Reshaping a nanobody against an archaeal OB-fold protein

A histidine sits in a loop of the target, between a leucine and a phenylalanine, offering hydrogen bonds amid largely nonpolar neighbours. The target is an archaeal Zn-ribbon domain-containing OB-fold protein, or possibly one domain of it, and the binder is a nanobody. All structures and binding effects here are model predictions, not experimental findings.

Target sequence: MERFFEELGRRRFMVPRCVECGKYIYPPRDFCPFCNSRRTEWVEVEGEGTLYAFTTNPEGLHFAGKTVGIVELKEGFKVFSLINASIDELEVGQPVKLEFTEVDLGGERKIILHSFTPIQK

Starting nanobody: QVQLVESGGSLVQPGGSLRLSCAASGRILLVLEMGWFRQAPGKEREFVAAIITEFGFPNYADSAKGRFTLSRDNTKNTVYLQMNSLKPDDTAVYYCAAFVFDENGKRGRFDPYWGQGTQVTVSS

Numbering is sequential along each chain rather than by an antibody scheme. Initially, the binder's E33 hydrogen-bonds to that histidine, target H62. Each mutant edits the incumbent, the best binder so far, and is compared with it.

The first mutant, L30I, alters a CDR1 leucine that has no lasting contact with the target. It does essentially nothing to predicted binding. Isoleucine is equally unengaged, which probably explains the indifference.

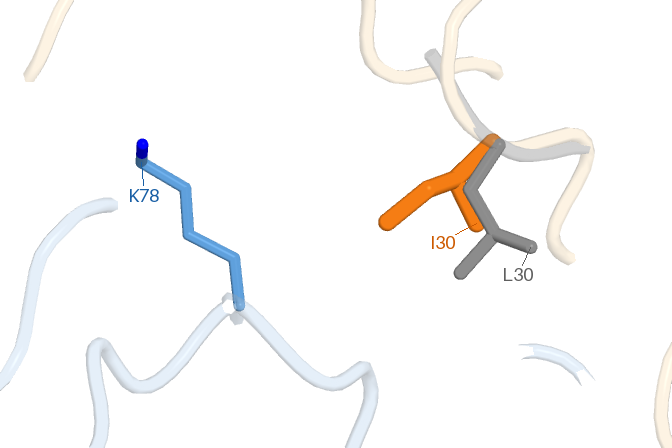
L30I near target K78, with the old binder laid onto the new pose; in close-ups the old side chain is gray, the new one orange and target residues blue. Dashes in these pictures mark polar contacts in a single prediction; some don't hold up in repeat predictions, and the text doesn't count them.

F55Y adds a hydroxyl to a CDR2 ring lying against target F4, F5, L113 and H114. The binder is predicted to hold the target about as firmly. Tyrosine keeps only target F5, suggesting that the other contacts contribute little.

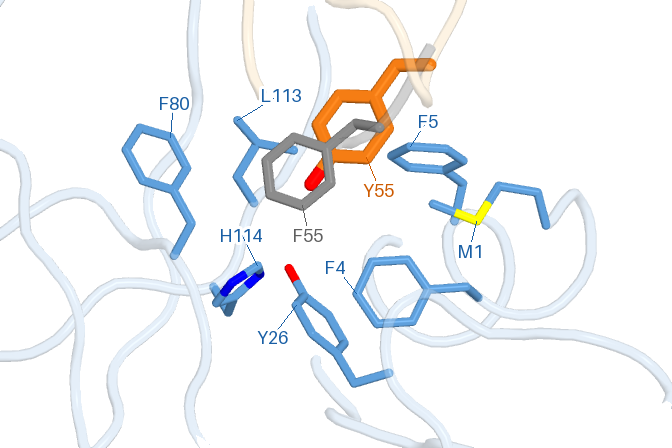
F55Y with target F4, F5, L113 and H114.

F57I replaces another CDR2 ring, which touches target F5 and I111. The computed effect is neutral. Isoleucine meets target L105 instead, apparently trading one nonpolar contact for another, and the starting design stays the incumbent.

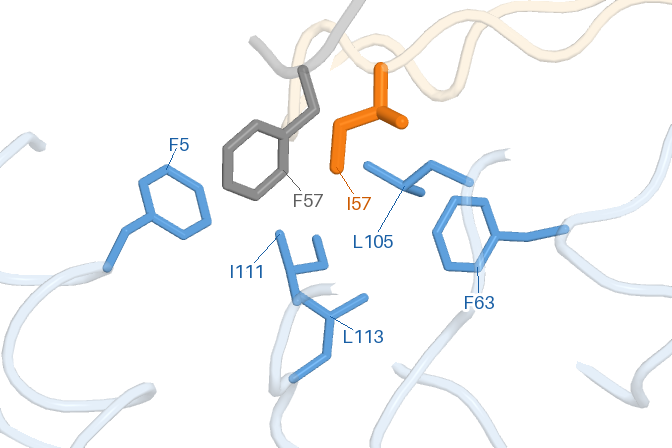
F57I with target F5, L105 and I111.

P112F changes a CDR3 proline resting on target N57. This mutant is probably much tighter, by prediction, and becomes the incumbent. The ring reaches target P58 and L61, plausibly covering nonpolar surface that proline cannot. The pose also shifts: binder G108 and F110 lose backbone hydrogen bonds to target F54 and T55, while binder R107 gains hydrogen bonds to target Y52.

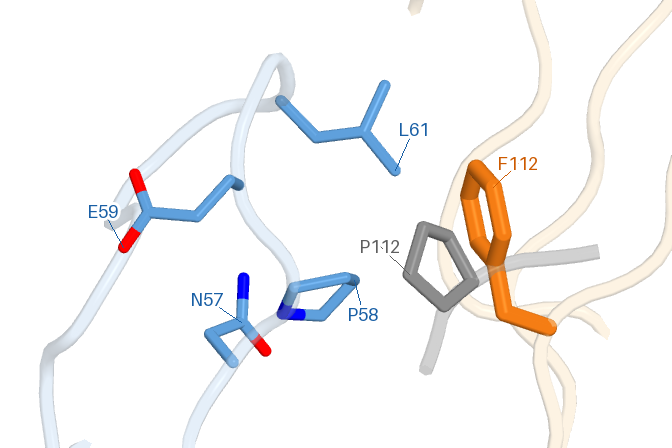
P112F with target N57, P58, E59 and L61.

G108A adds a methyl group to a CDR3 glycine that now makes no steady contact. The modelled complex appears less stable, and the edit is dropped. Alanine gains no partner, and neighbouring R107 loses its hold on target Y52. The loop may need a backbone shape that glycine adopts more easily.

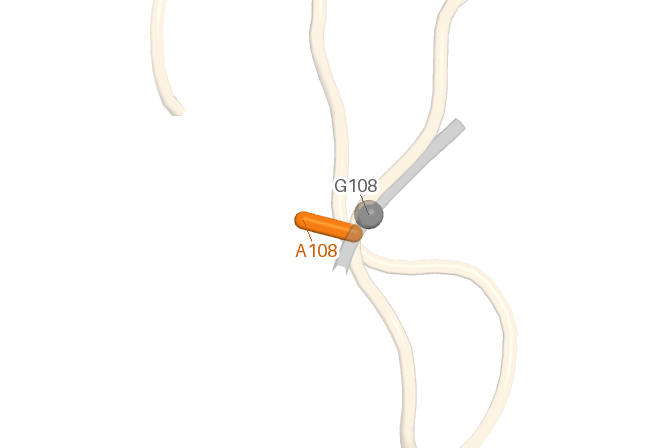
G108A, with no target residue close enough to draw.

L32F+E33Q+F57N alters three contacts together. In CDR1, L32 touches target F80, while E33 lies against target L61 and bonds to the side chain and backbone of target H62; binder F57 meets target F5, L105 and I111. The combination sharply reduces predicted binding and is set aside. The complex cannot be modelled reliably, so neither new contacts nor individual blame can be assigned.

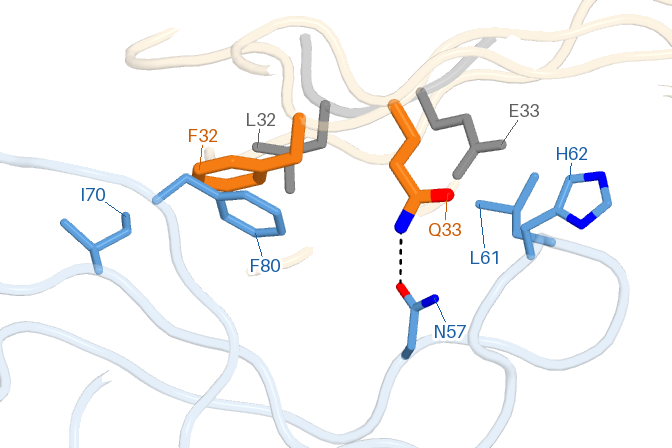
E33Q and L32F with target L61, H62, I70 and F80.

E33D+R107T+F110I shortens the acid bonded to target H62, removes the arginine bonded to target Y52, and replaces a CDR3 ring spread over target A53, F54, T55, G69, I70 and F80. The binder is expected to hold less firmly, so the incumbent stands. Aspartate keeps its bonds, but threonine makes no lasting contact and isoleucine retains only target T55. The thinner CDR3 contact may be responsible, though no edit is isolated.

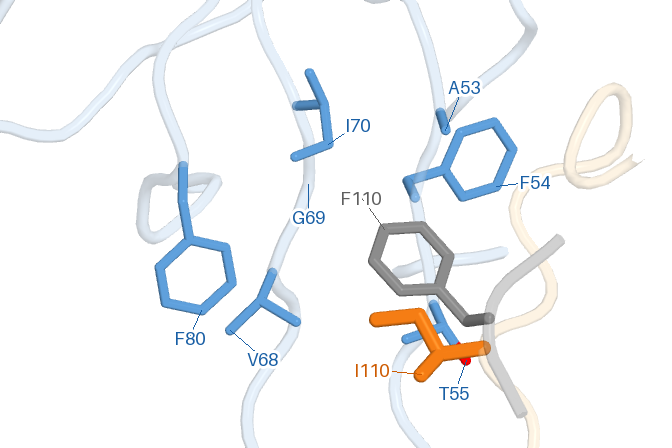
F110I with target A53, F54, T55, G69, I70 and F80.

F57L+F99L+F110I makes three binder rings aliphatic: F57 beside target F5, L105 and I111, F99 in CDR3 beside target N57 and P58, and F110 over the strands around target F54 and I70. The computed effect is strongly favorable, and all three edits join P112F in the incumbent. The pose shifts, L57 disengages, L99 reaches target F80, and R107 releases target Y52. I110 keeps most of the ring's partners and, like binder G108, now pairs backbone to backbone with target F54. Smaller side chains may let CDR3 settle against this strand, but the credit belongs to the set.

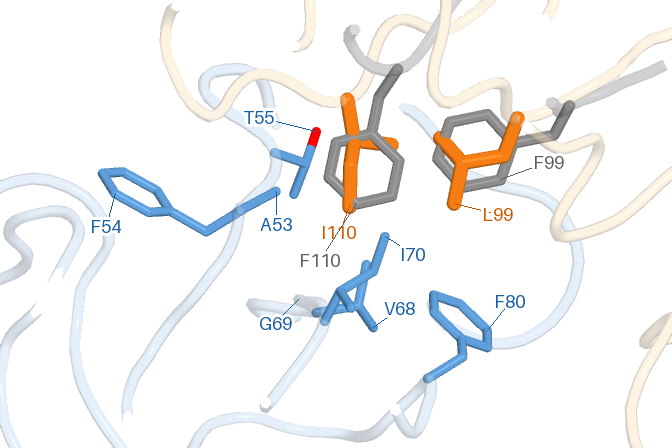
F110I and F99L with target A53, F54, T55, I70 and F80.

E33D alone shortens the glutamate that now touches target L61 and F80 while bonding to target H62. The prediction is that this mutant is probably looser, and it is not kept. Aspartate preserves the histidine bonds but no longer reaches target F80, and binder G108 and I110 lose their pairing with target F54. The shorter reach may pull the binder out of register.

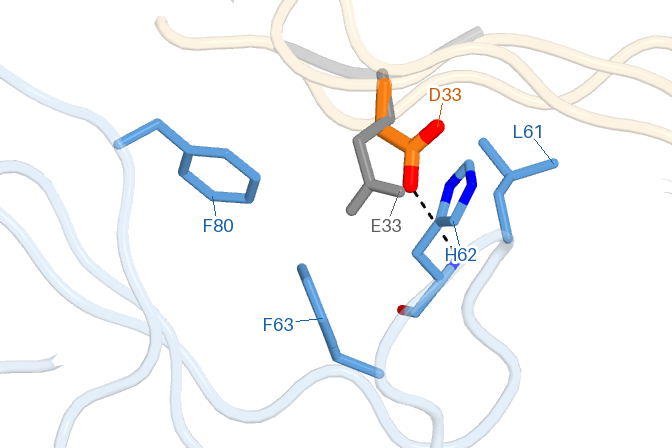
E33D with target L61, H62, F63 and F80.

L30S+E33D+D102L combines the same shortening beside target H62 and F80 with edits at two positions lacking steady contacts, in CDR1 and CDR3. The modelled complex appears about as stable as the incumbent, which remains. Neither S30 nor L102 engages the target, and the pairing with target F54 again disappears. New contacts from binder N59 to the backbone of target L105 and from binder W114 to target E59 may compensate, so the cost of aspartate seems to depend on context.

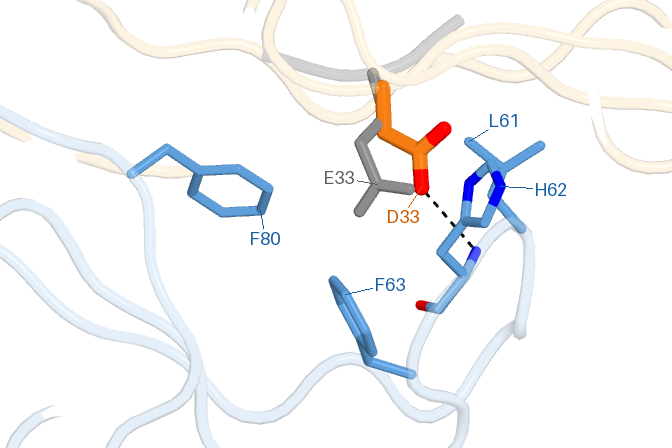
E33D, within the triple mutant, with target L61, H62, F63 and F80.

A50H+L57F+F101L enlarges a CDR2 alanine that touches target L61 and bonds through its backbone to target H62, restores a ring at the idle position 57, and trims a CDR3 ring lying on target Y52, A53 and I70. It greatly reduces predicted binding and is discarded. Binder H50 touches only target H62, F57 regains target F5 and L105, and L101 keeps only target I70. Crowding at position 50 is a plausible but unisolated cause.

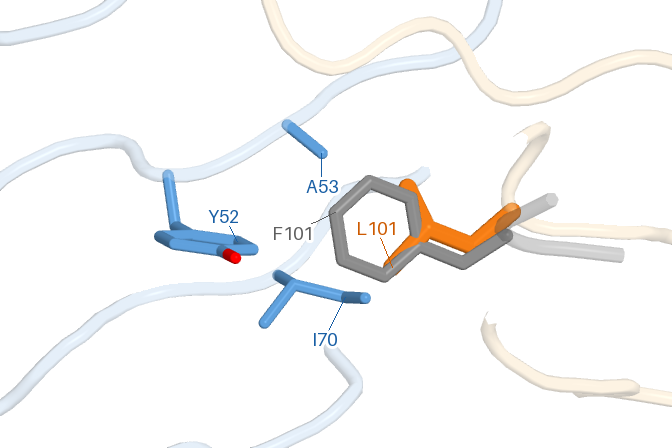
F101L with target Y52, A53 and I70.

G108A returns, now replacing a glycine whose backbone pairs with target F54. The binder is predicted to hold less firmly, and glycine stays. Alanine touches target Y52, but both it and binder I110 lack the backbone pairing. As before, a methyl group here seems to disturb the neighbouring loop.

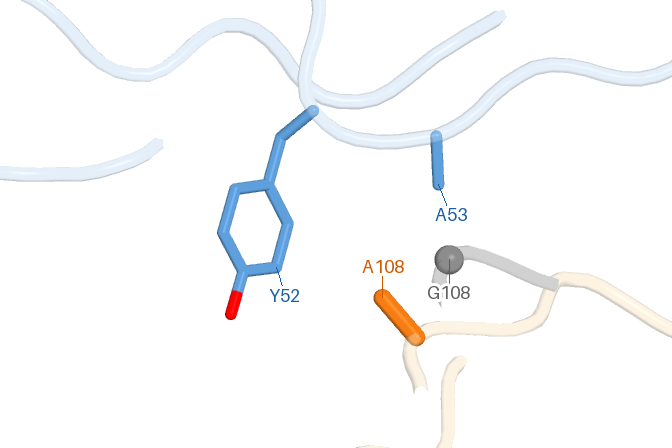
G108A with target Y52 and A53, the old binder laid onto the new pose.

I51F+L99I+F112N changes a CDR2 residue grazing target H62, the leucine against target F80, and the ring covering target E59, G60 and L61. The computed effect is strongly unfavorable, leaving the incumbent in place. F51 finds no steady partner, I99 moves to target T55 and L61, and N112 keeps only target G60. Binder E54 also loses its backbone bond to target F80. Losing the ring may matter, given P112F, but these edits are not separated.

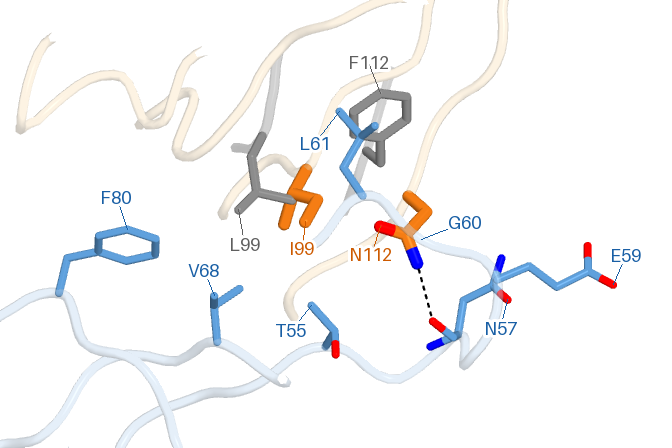
F112N and L99I with target T55, E59, G60, L61 and F80.

F101L alone trims the ring on target Y52, A53 and I70. In predicted binding it is probably indistinguishable from the incumbent, and is not adopted. Leucine retains target I70, which apparently suffices. The earlier loss with A50H+L57F+F101L therefore likely stems from the other edits or from their combination.

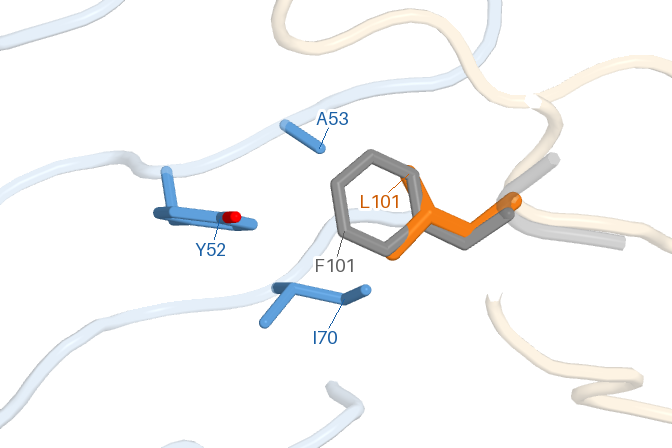
F101L as a single edit, with target Y52, A53 and I70.

L32F enlarges the CDR1 leucine lying against target I70 and F80. The modelled complex appears far less stable, and leucine stays. Phenylalanine touches the same residues, but binder E33 and I52 lose target F80 and binder E54 loses target V79. The ring probably wedges its neighbours away, which may also have contributed to the loss with L32F+E33Q+F57N.

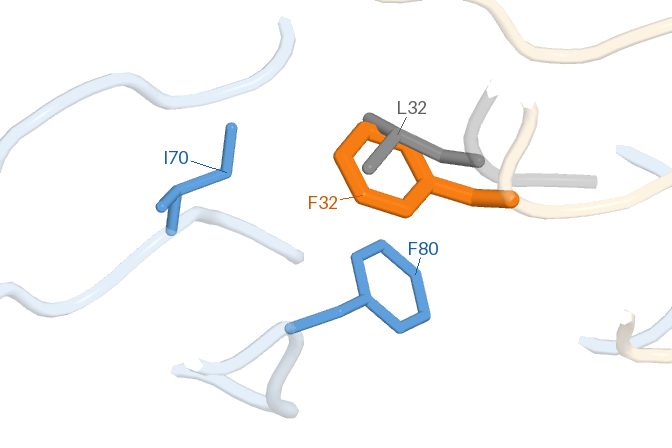
L32F with target I70 and F80.

The best design overall carries F57L+F99L+F110I+P112F. It has a confidently modelled interface and is predicted to bind far better than the start.

Final nanobody: QVQLVESGGSLVQPGGSLRLSCAASGRILLVLEMGWFRQAPGKEREFVAAIITEFGLPNYADSAKGRFTLSRDNTKNTVYLQMNSLKPDDTAVYYCAALVFDENGKRGRIDFYWGQGTQVTVSS

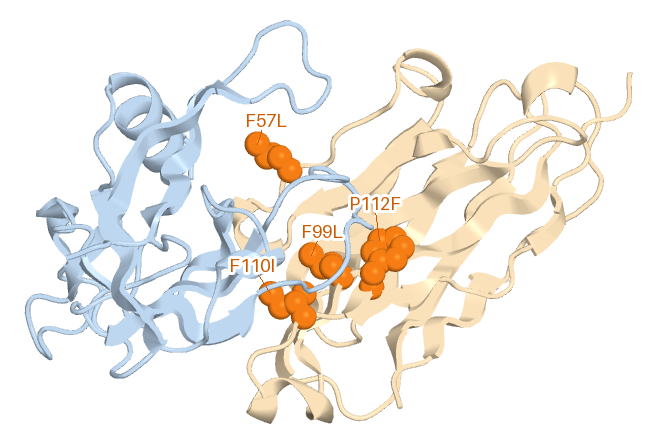
The final complex, with the target pale blue, the binder pale orange and side chains that differ from the start as orange spheres.

Against this target, the predictions favor an aromatic ring at binder position 112, over the loop carrying target L61, and glutamate at 33, long enough to reach both target H62 and F80. Around target I70 and F80 they favor moderate aliphatic side chains: leucine at binder 32, and leucine at 99 with isoleucine at 110, the latter two supported only as a set with L57. Glycine at binder 108 is preferred, probably helping CDR3 pair with target F54. Binder positions 30, 55, 57 and 101 tolerate the conservative single edits tried. The predictions argue against a ring at 32, alanine at 108, aspartate at 33 on its own and, more tentatively, bulk at 50 or a small polar residue at 112.